The target is a BrnT family toxin: MEFEWDEVKRQQVIKERGVDFLYAAGIFEGAILTRIDDRADYGEVRKIALGMVEGECFVVVFTERGDVIRLITAWKGGRHDRSEYQKSIAHRAEENEGGGGAFS

The starting binder is an antibody Fv, with its heavy chain (HC) and light chain (LC) each numbered sequentially: VH: QITLKESGPTLVKPTQTLTLTCTFSGFSLTAGGIEVSWIRQPPGKALEWLASINSYGEKENNPSLKSRLTVTKDTSKNQVVLTMTNMDPVDTATYYCARGTISYGGNYTLDVWGQGTLVTVSS VL: DIQMTQSPSSLSTSVGDRVTITCRASQGINKFLAWYQQKPGKAPKLLIYAASSLESGVASRFSGSGSGTDFTFTISSLQPEDVATYFCQQNKKLPYTFGQGTKLEIK

Backbone model:
């Protein structure tokens, strides 16, 4: 899985939020929740992912070009995000005990 | 305790520029997943979202008012400023600032509101 | 823009009654809908986000349901302090838009 981003944006987000795109990209190596971000017409299909890296919750806005994931922005997930992730993972575990589950 | 408070003029003449300041405490706009929004409510009418600025510096304006609105932030003072040009009597409303917190399942929701300030536009 | 239409526009009922307010979006908004309470002379207060999730510190008699275009807000047993106007708001797409409100009164 390959990642890309605007390096100037990456440095800005580190400075302003303490979040490194390189580190946050680690959510894609585990179970994630994803959806389309269509609040506005961005000229491309943007998606939002919610996942964990080493016990920290991250939200990542991204787009896909083939097998490359382009990170647009990222932040640490809040209390509501962590709760939603944990509930969704528990629900998948219950479904997997009764059969195969899907990851989204 | 999280609070927001709107300040600025309560009476503005037509064609003048309105500048409102939202001063908040109990949170920082540098944290991720936070935005501050401006919303107005004309007397007896529905709420209307005006503009937002988030912790990443991204700004959004209501398209119906886009050319009239500017939103900026001063993170060191915990302030967000709305500027609205060419005021008209139809812009008479109570103006609110509110904190929005993002969730994956809910997008930005306005979880804490200021008390509001009535701005009257008349000659 | 996504229009939000509430029904009814006003409602008068008794303490202890079940109250139901509906909100319809002019196009699909998944679950990106919030409910607010606005008491006279006060700012709105968030009650429900993501259509059905209760905000922290909000009484359990308040609930929400629905997805897509049709949403319902319920007060299971009306209390005197619930006299207010209630608004739905979609945050699926910009500009965010609000319903026109439902004024709730006690007989």
């Amino acid at each position: 899985m390959e990642f890309e981003w605007d390096e100037v944006k990456r440095q800005q987000v580190i400075k302003e939020r303490g979040v490194d795109f390189l580190y946050a990209a680690g959510i894609f190596e585990g179970a994630i929740l994803t959806r389309i971000d269509d609040r506005a017409d961005y000229g491309e299909v943007r998606k939002i992912a919610l996942g964990m890296v080493e016990g920290e919750c991250f939200v990542v806005v991204f787009t896909e070009r083939g097998d490359v994931i382009r990170l647009i922005t990222a932040w640490k997930g809040g209390r509501h995000d962590r709760s939603e992730y944990q509930k969704s993972i528990a629900h998948r575990a219950e479904e997997n005990e009764g059969g195969g589950g899907a990851f989204s | 305790q999280i609070t927001l408070k709107e300040s600025g003029p309560t009476l503005v003449k037509p064609t003048q520029t309105l500048t409102l300041t939202c001063t908040f405490s109990g949170f920082s706009l540098t944290a991720g997943g936070i935005e501050v929004s401006w919303i107005r409510q004309p007397p007896g009418k529905a709420l209307e979202w005006l503009a937002s600025i988030n912790s990443y510096g991204e700004k959004e304006n209501n398209p119906s008012l886009k050319s009239r609105l500017t939103v900026t932030k001063d993170t060191s003072k915990n302030q967000v400023v709305l500027t609205m040009t060419n005021m008209d009597p139809v812009d008479t409303a109570t103006y609110y600032c509110a904190r929005g917190t993002i969730s994956y399942g809910g997008n930005y929701t306005l979880d804490v509101w200021g008390q509001g300030t009535l701005v009257t536009v008349s000659s | 823009d996504i229009q939000m239409t509430q029904s009814p526009s006003s409602l008068s009922t008794s303490v202890g009654d079940r109250v139901t307010i509906t909100c319809r979006a002019s196009q699909g908004i998944n679950k990106f809908l919030a409910w607010y309470q606005q008491k006279p002379g006060k700012a709105p207060k968030l009650l429900i986000y993501a259509a059905s999730s209760l905000e922290s510190g909000v009484a359990s008699r308040f609930s929400g349901s629905g997805s897509g275009t049709d949403f319902t807000f319920t007060i299971s047993s009306l209390q005197p302090e619930d006299v207010a106007t209630y608004f739905c708001q979609q945050n699926k797409k910009l500009p965010y838009t609000f319903g026109q409100g439902t004024k709730l009164e006690i007989k």

All structures and effects here are computed rather than measured, resting on a prediction model's assessment of the interface.

The first mutant has leucine in place of HC Tyr104, in CDR-H3. The tyrosine lies against the target's Leu33, Thr34, Arg35, Ile48, Leu50 and Glu84, and hydrogen-bonds to the backbone of Thr34 and Arg35. The leucine variant is predicted to keep its affinity. It retains the contacts with target Leu33, Arg35, Ile48 and Leu50, so covering this largely hydrophobic patch may suffice here. The starting design remains the template, the best design so far and the one on which the next mutant is built.

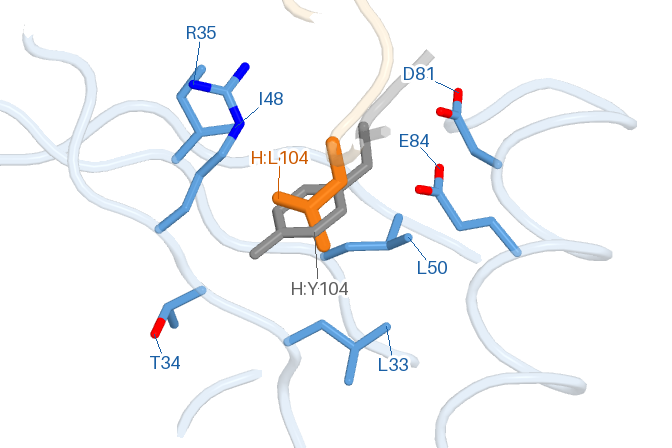
Leucine in place of HC Tyr104 near target Leu33, Ile48 and Leu50, with the old side chain gray, the new one orange and target residues blue. The close-ups each come from a single predicted structure, whose polar contacts are dashed; the text follows the consensus of the predictions, so the two can differ.

Next come aspartate in place of HC Tyr104, on that same patch, and arginine in place of HC Gly105, whose backbone hydrogen-bonds to target Glu84. Once both are introduced, predicted binding becomes far weaker. The mutant cannot be placed reliably on the target. Burying a carboxylate among hydrophobic side chains is probably costly, but losing the flexible glycine could also contribute.

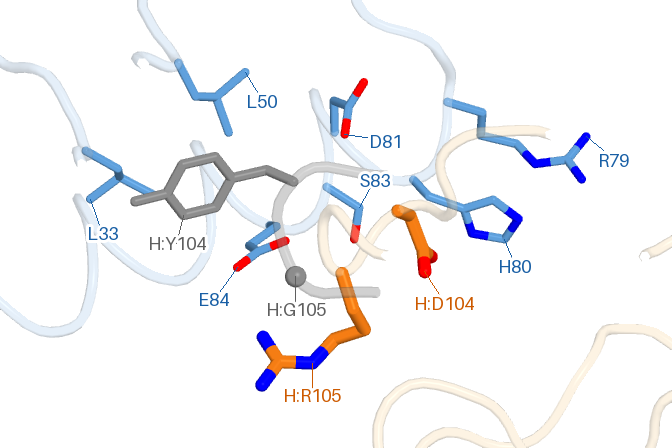
HC Asp104 and HC Arg105, laid onto the template's pose near target Leu33, Leu50, Asp81 and Glu84.

Another mutant puts arginine in place of HC Tyr56, which reaches from CDR-H2 to target Arg17 and Trp75, and glutamate in place of HC Ile102, which meets Trp75 from CDR-H3. This pair underperforms the template in the prediction. Both residues keep those partners, and the glutamate adds a hydrogen bond to Trp75, but the new arginine lies close to target Arg39. Charge repulsion, the loss of a hydrophobic side chain at HC 102, or both may be responsible.

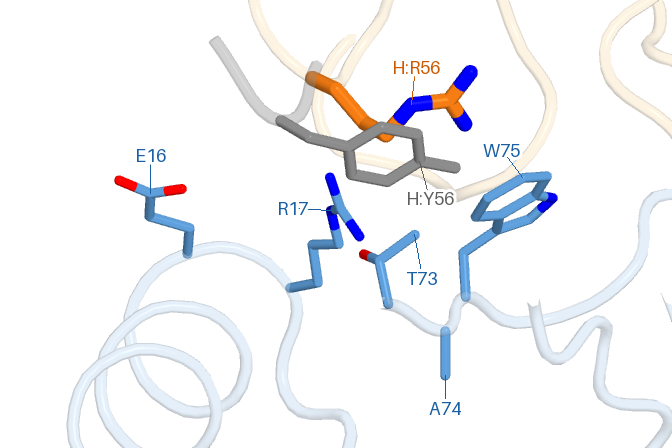
Arginine in place of HC Tyr56, with target Glu16, Arg17 and Trp75.

Glutamate in place of HC Tyr104, on the hydrophobic patch, is now paired with tyrosine in place of HC Asn107, which hydrogen-bonds to target Arg35. This variant is predicted to lose a great deal of affinity, and no trustworthy bound arrangement emerges. Both mutants with an acid at HC 104 have fared badly, suggesting that the patch rejects negative charge, although each carries a second mutation.

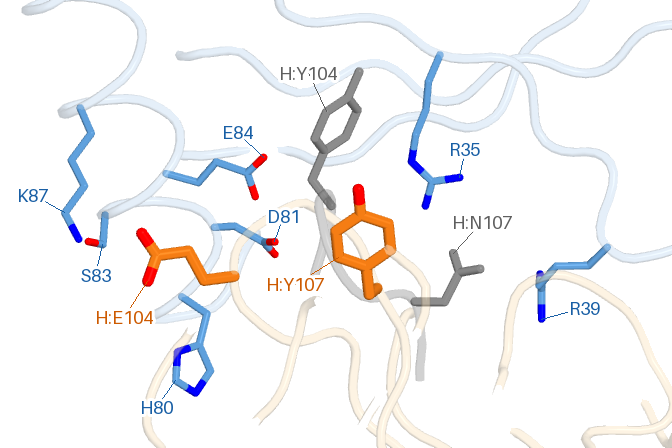
HC Glu104 and HC Tyr107, laid onto the template's pose near target Arg35, Arg39, Asp81 and Glu84.

Leucine goes in place of HC Tyr56, the ring resting on target Arg17 and Trp75. Once it is introduced, the Fv becomes a far tighter binder in the model. The leucine nestles against target Gln12, Val13, Glu16 and Arg17, and its backbone hydrogen-bonds to Gln12. Nearby, HC Ser55 gains a hydrogen bond to target Arg17, and HC Glu58 a salt bridge to target Lys9. The smaller side chain seems to let CDR-H2 settle against this helical region. This mutant becomes the template.

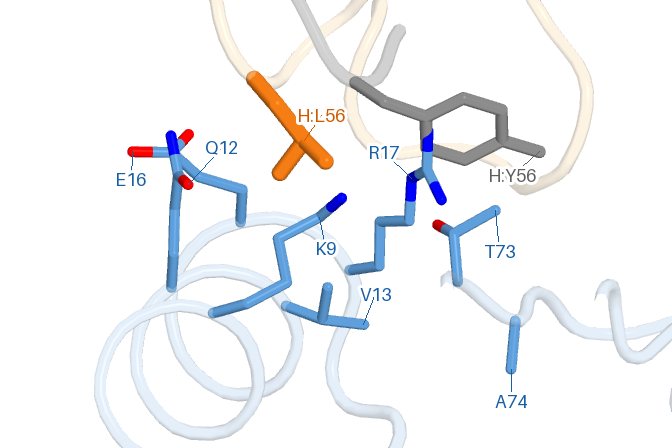
Leucine in place of HC Tyr56, with target Gln12, Val13, Glu16 and Arg17.

On the light chain, histidine goes in place of LC Tyr49, a framework residue touching target His80, and tyrosine in place of LC Lys92, which forms a salt bridge from CDR-L3 to target Asp38. The mutant is predicted to perform like the template. The histidine still touches His80, while the tyrosine leans on Asp38 and hydrogen-bonds to it, perhaps making up for the salt bridge. Neither mutation is kept.

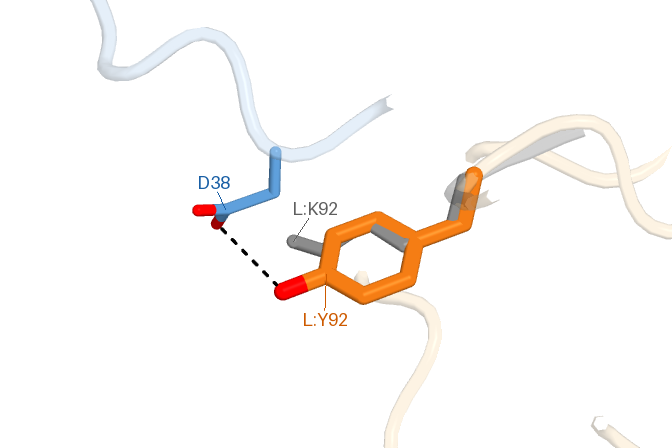
Tyrosine in place of LC Lys92, with target Asp38.

Phenylalanine in place of HC Tyr104 removes the hydroxyl that, in this template, bonds to the backbone of target Thr34. The phenylalanine variant keeps its predicted affinity. Its ring covers the same strand residues and also touches target Ala49 and Glu84, while its backbone still bonds to target Arg35 and Asp81. The hydroxyl appears dispensable, but the template keeps tyrosine.

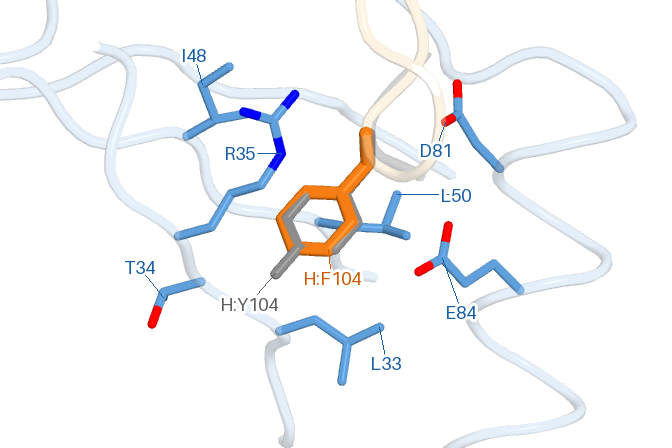
Phenylalanine in place of HC Tyr104, with target Leu33, Thr34, Arg35 and Leu50.

Leucine in place of HC Tyr104 returns, now with HC Leu56 present. Here the tyrosine covers the strand patch, and its backbone bonds to target Arg35 and Asp81. Once leucine is introduced, modelled binding becomes far weaker. The contacts with target Thr34 and Asp81 disappear, but they also disappeared from the starting design without evident cost, so the contacts do not explain the difference. A mutation tolerated on one template need not be tolerated on another.

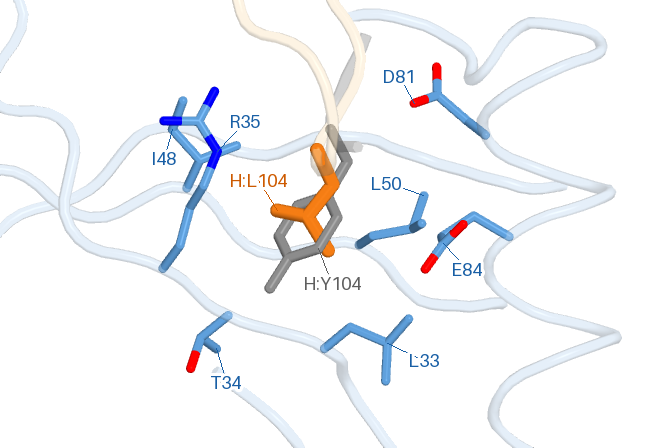
Leucine in place of HC Tyr104, with target Thr34, Arg35, Ile48 and Asp81.

Alanine in place of HC Ser55, which hydrogen-bonds to target Arg17, is combined with phenylalanine in place of HC Tyr104 on the strand patch. In the prediction, this mutant performs like the template, which stays unchanged. The alanine only grazes target Glu16, and the phenylalanine sits as it did before. Neither hydroxyl seems to contribute much.

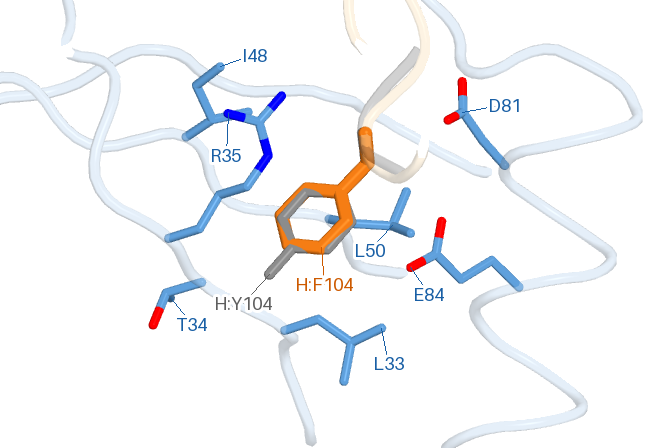
Phenylalanine in place of HC Tyr104 in the double mutant, with target Leu33, Thr34 and Ile48.

The next mutation is phenylalanine in place of HC Ile102, whose only partner is target Trp75. This variant is predicted to gain a great deal of affinity. The ring keeps Trp75 and extends to target Ile48 and Val59, and LC Tyr49 gains a hydrogen bond to target His80. A larger, flat hydrophobic side chain probably fills space over the strands that isoleucine leaves empty. HC Phe102 joins HC Leu56 in the template.

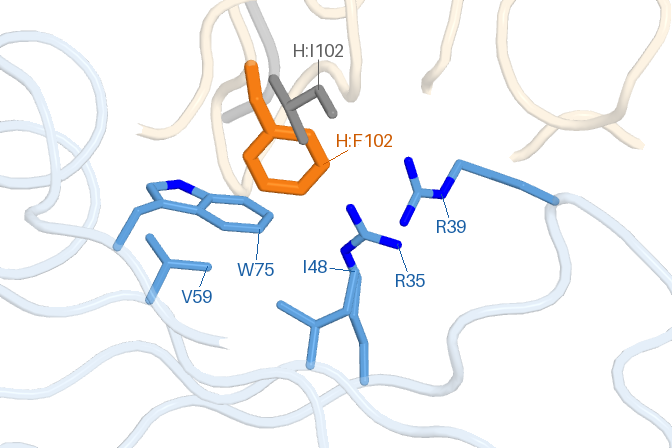
Phenylalanine in place of HC Ile102, with target Ile48, Val59 and Trp75.

Arginine goes in place of HC Ser103, which only brushes target Arg35, His80 and Asp81, and tyrosine in place of HC Asn107, which bonds to target Arg35 and touches Arg39. With both introduced, the Fv is expected to be a weaker binder. Yet the arginine lies against target His80, and the tyrosine hydrogen-bonds to target Asp37, Asp38 and the backbone of Arg39. The lost bond to Arg35 or crowding in CDR-H3 might outweigh these gains, though the contacts give no clear answer.

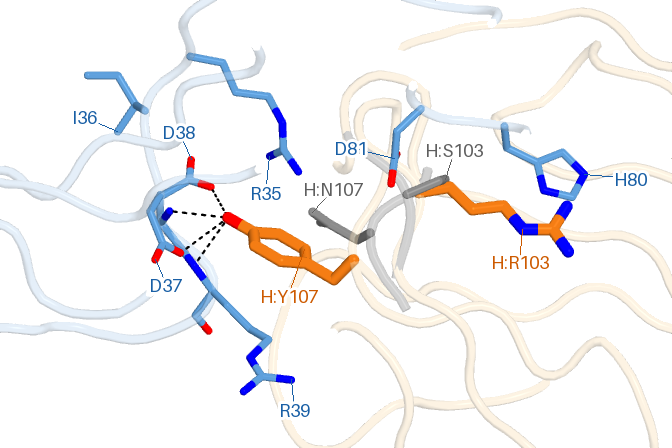
Arginine in place of HC Ser103 and tyrosine in place of HC Asn107, with target Arg35, Asp38, Arg39 and His80.

Aspartate in place of HC Leu56, which touches target Gln12, Val13, Glu16 and Arg17, comes with alanine in place of HC Gly106, which has no lasting target contact. The pair is predicted to outperform the template. The aspartate forms salt bridges with target Lys9 and Arg17 and a hydrogen bond with Thr73. HC Glu58 switches from target Lys9 to Arg46, and the backbone of HC Thr30 replaces HC Ser55 in bonding to target Arg17. Charge complementarity is a plausible reason, but the alanine, though still without a steady contact, could help by stiffening CDR-H3. Both mutations enter the template.

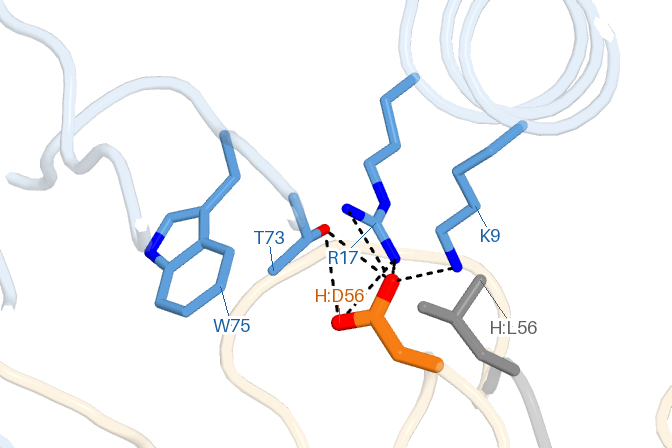
Aspartate in place of HC Leu56, with the old binder laid onto the new pose near target Lys9, Arg17 and Thr73.

Tyrosine goes in place of LC Lys93, a CDR-L3 residue that skims target Asp38 and Arg39. The tyrosine variant keeps its computed affinity and is not carried forward. The ring rests on Asp38, and LC Leu94 picks up contact with target Arg39. Extra packing on this charged loop apparently adds little.

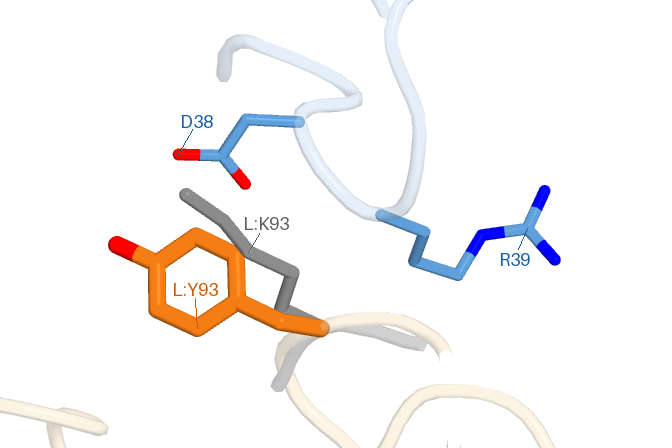
Tyrosine in place of LC Lys93, with target Asp38 and Arg39.

Phenylalanine in place of HC Tyr104 is tried on the current template, where the hydroxyl bonds to the backbone of target Thr34 and Arg35. Once it is introduced, predicted binding becomes neither tighter nor weaker, and tyrosine stays. The ring's packing and the bonds from its own backbone survive, again suggesting that these matter more than the hydroxyl.

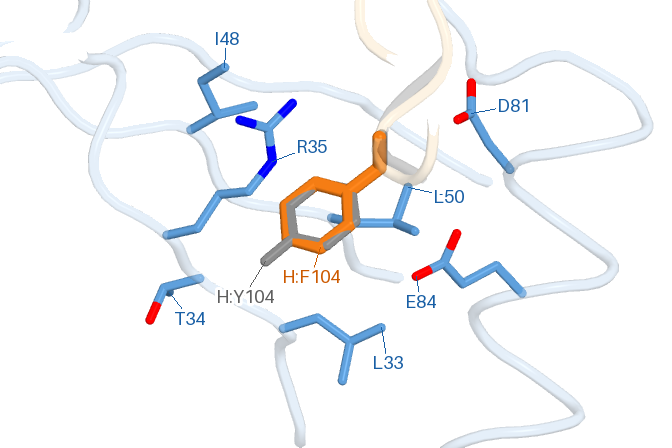
Phenylalanine in place of HC Tyr104, with target Thr34, Arg35, Leu50 and Asp81.

Histidine goes in place of LC Lys92, the salt-bridge partner of target Asp38. The mutant performs like the template in the model and is set aside. The histidine makes only glancing contact with target Asp38 and Arg39, while LC Lys93 gains a hydrogen bond to the Asp38 backbone. The salt bridge is probably either worth little or easily compensated.

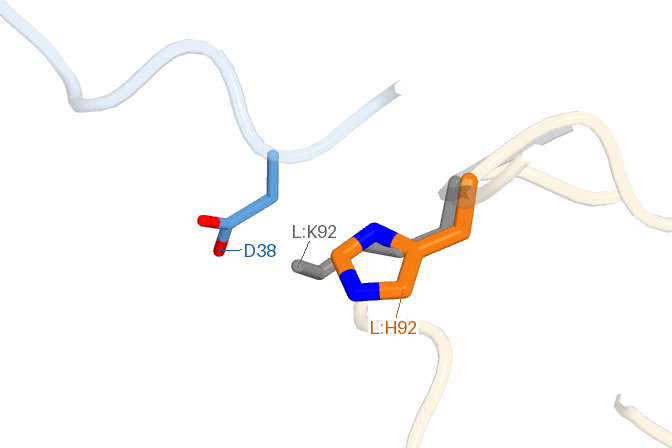
Histidine in place of LC Lys92, with target Asp38.

Leucine goes in place of HC Phe102, now touching target Arg39, Ile48 and Trp75, and tryptophan in place of HC Asn107, which bonds to target Arg35 and touches Arg39. This variant is predicted to lose much of its affinity. The leucine keeps Ile48 and Trp75 but not Arg39. The tryptophan spreads across target Arg35, Ile36, Asp37, Arg39 and Ile48 without replacing the hydrogen bond, and HC Tyr104 loses its bond to the Arg35 backbone. A poorer fill at HC 102, too much bulk at HC 107, or both may unsettle CDR-H3.

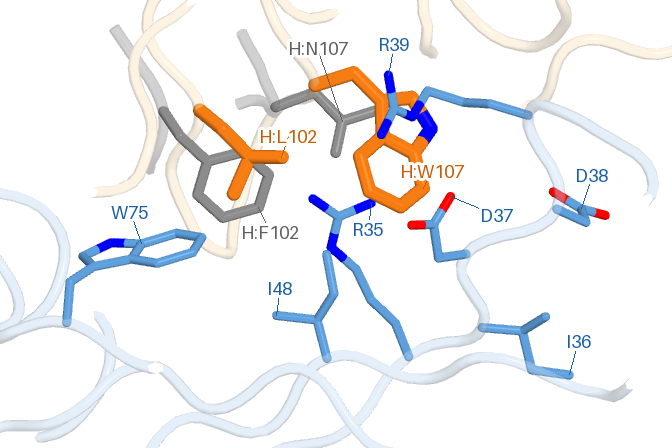
Leucine in place of HC Phe102 and tryptophan in place of HC Asn107, with target Arg35, Arg39, Ile48 and Trp75.

The best design carries HC Asp56, HC Phe102 and HC Ala106. Its interface is modelled with confidence, and it is predicted to bind far better than the start.

Its sequence is: VH: QITLKESGPTLVKPTQTLTLTCTFSGFSLTAGGIEVSWIRQPPGKALEWLASINSDGEKENNPSLKSRLTVTKDTSKNQVVLTMTNMDPVDTATYYCARGTFSYGANYTLDVWGQGTLVTVSS VL: DIQMTQSPSSLSTSVGDRVTITCRASQGINKFLAWYQQKPGKAPKLLIYAASSLESGVASRFSGSGSGTDFTFTISSLQPEDVATYFCQQNKKLPYTFGQGTKLEIK

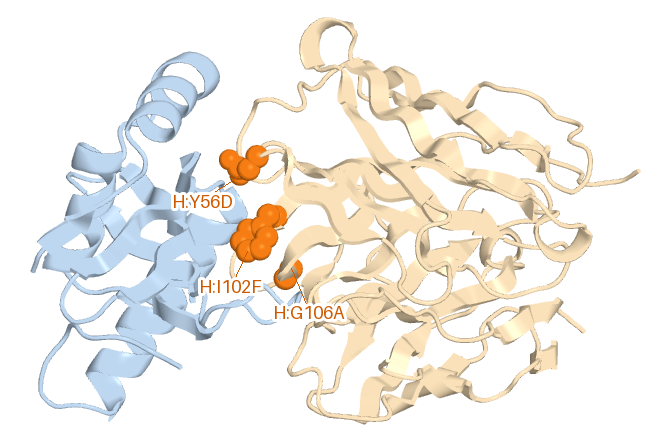
The final complex, with the target pale blue, the binder pale orange and side chains that differ from the start as orange spheres.

Against this target, the predictions favor two aromatic rings in CDR-H3. Phenylalanine at HC 102 covers target Ile48 and Trp75, and either tyrosine or phenylalanine at HC 104 covers the strand patch around target Leu33 and Leu50. At HC 56 they favor something smaller than tyrosine: leucine against the helix or, better still when paired with HC Ala106, aspartate between target Lys9 and Arg17. They also favor keeping HC Asn107 and its hydrogen bond to target Arg35. LC 49, LC 92, LC 93 and HC 55 tolerate the mutations tried without benefiting from them.

Leucine at HC 104 is risky, since its predicted effect depends on the template. The predictions also discourage an acid at HC 104, a bulky aromatic at HC 107, glutamate or leucine at HC 102, and arginine at HC 56, HC 103 or HC 105. Each of these appears only in a double mutant, so its own share of the loss is uncertain.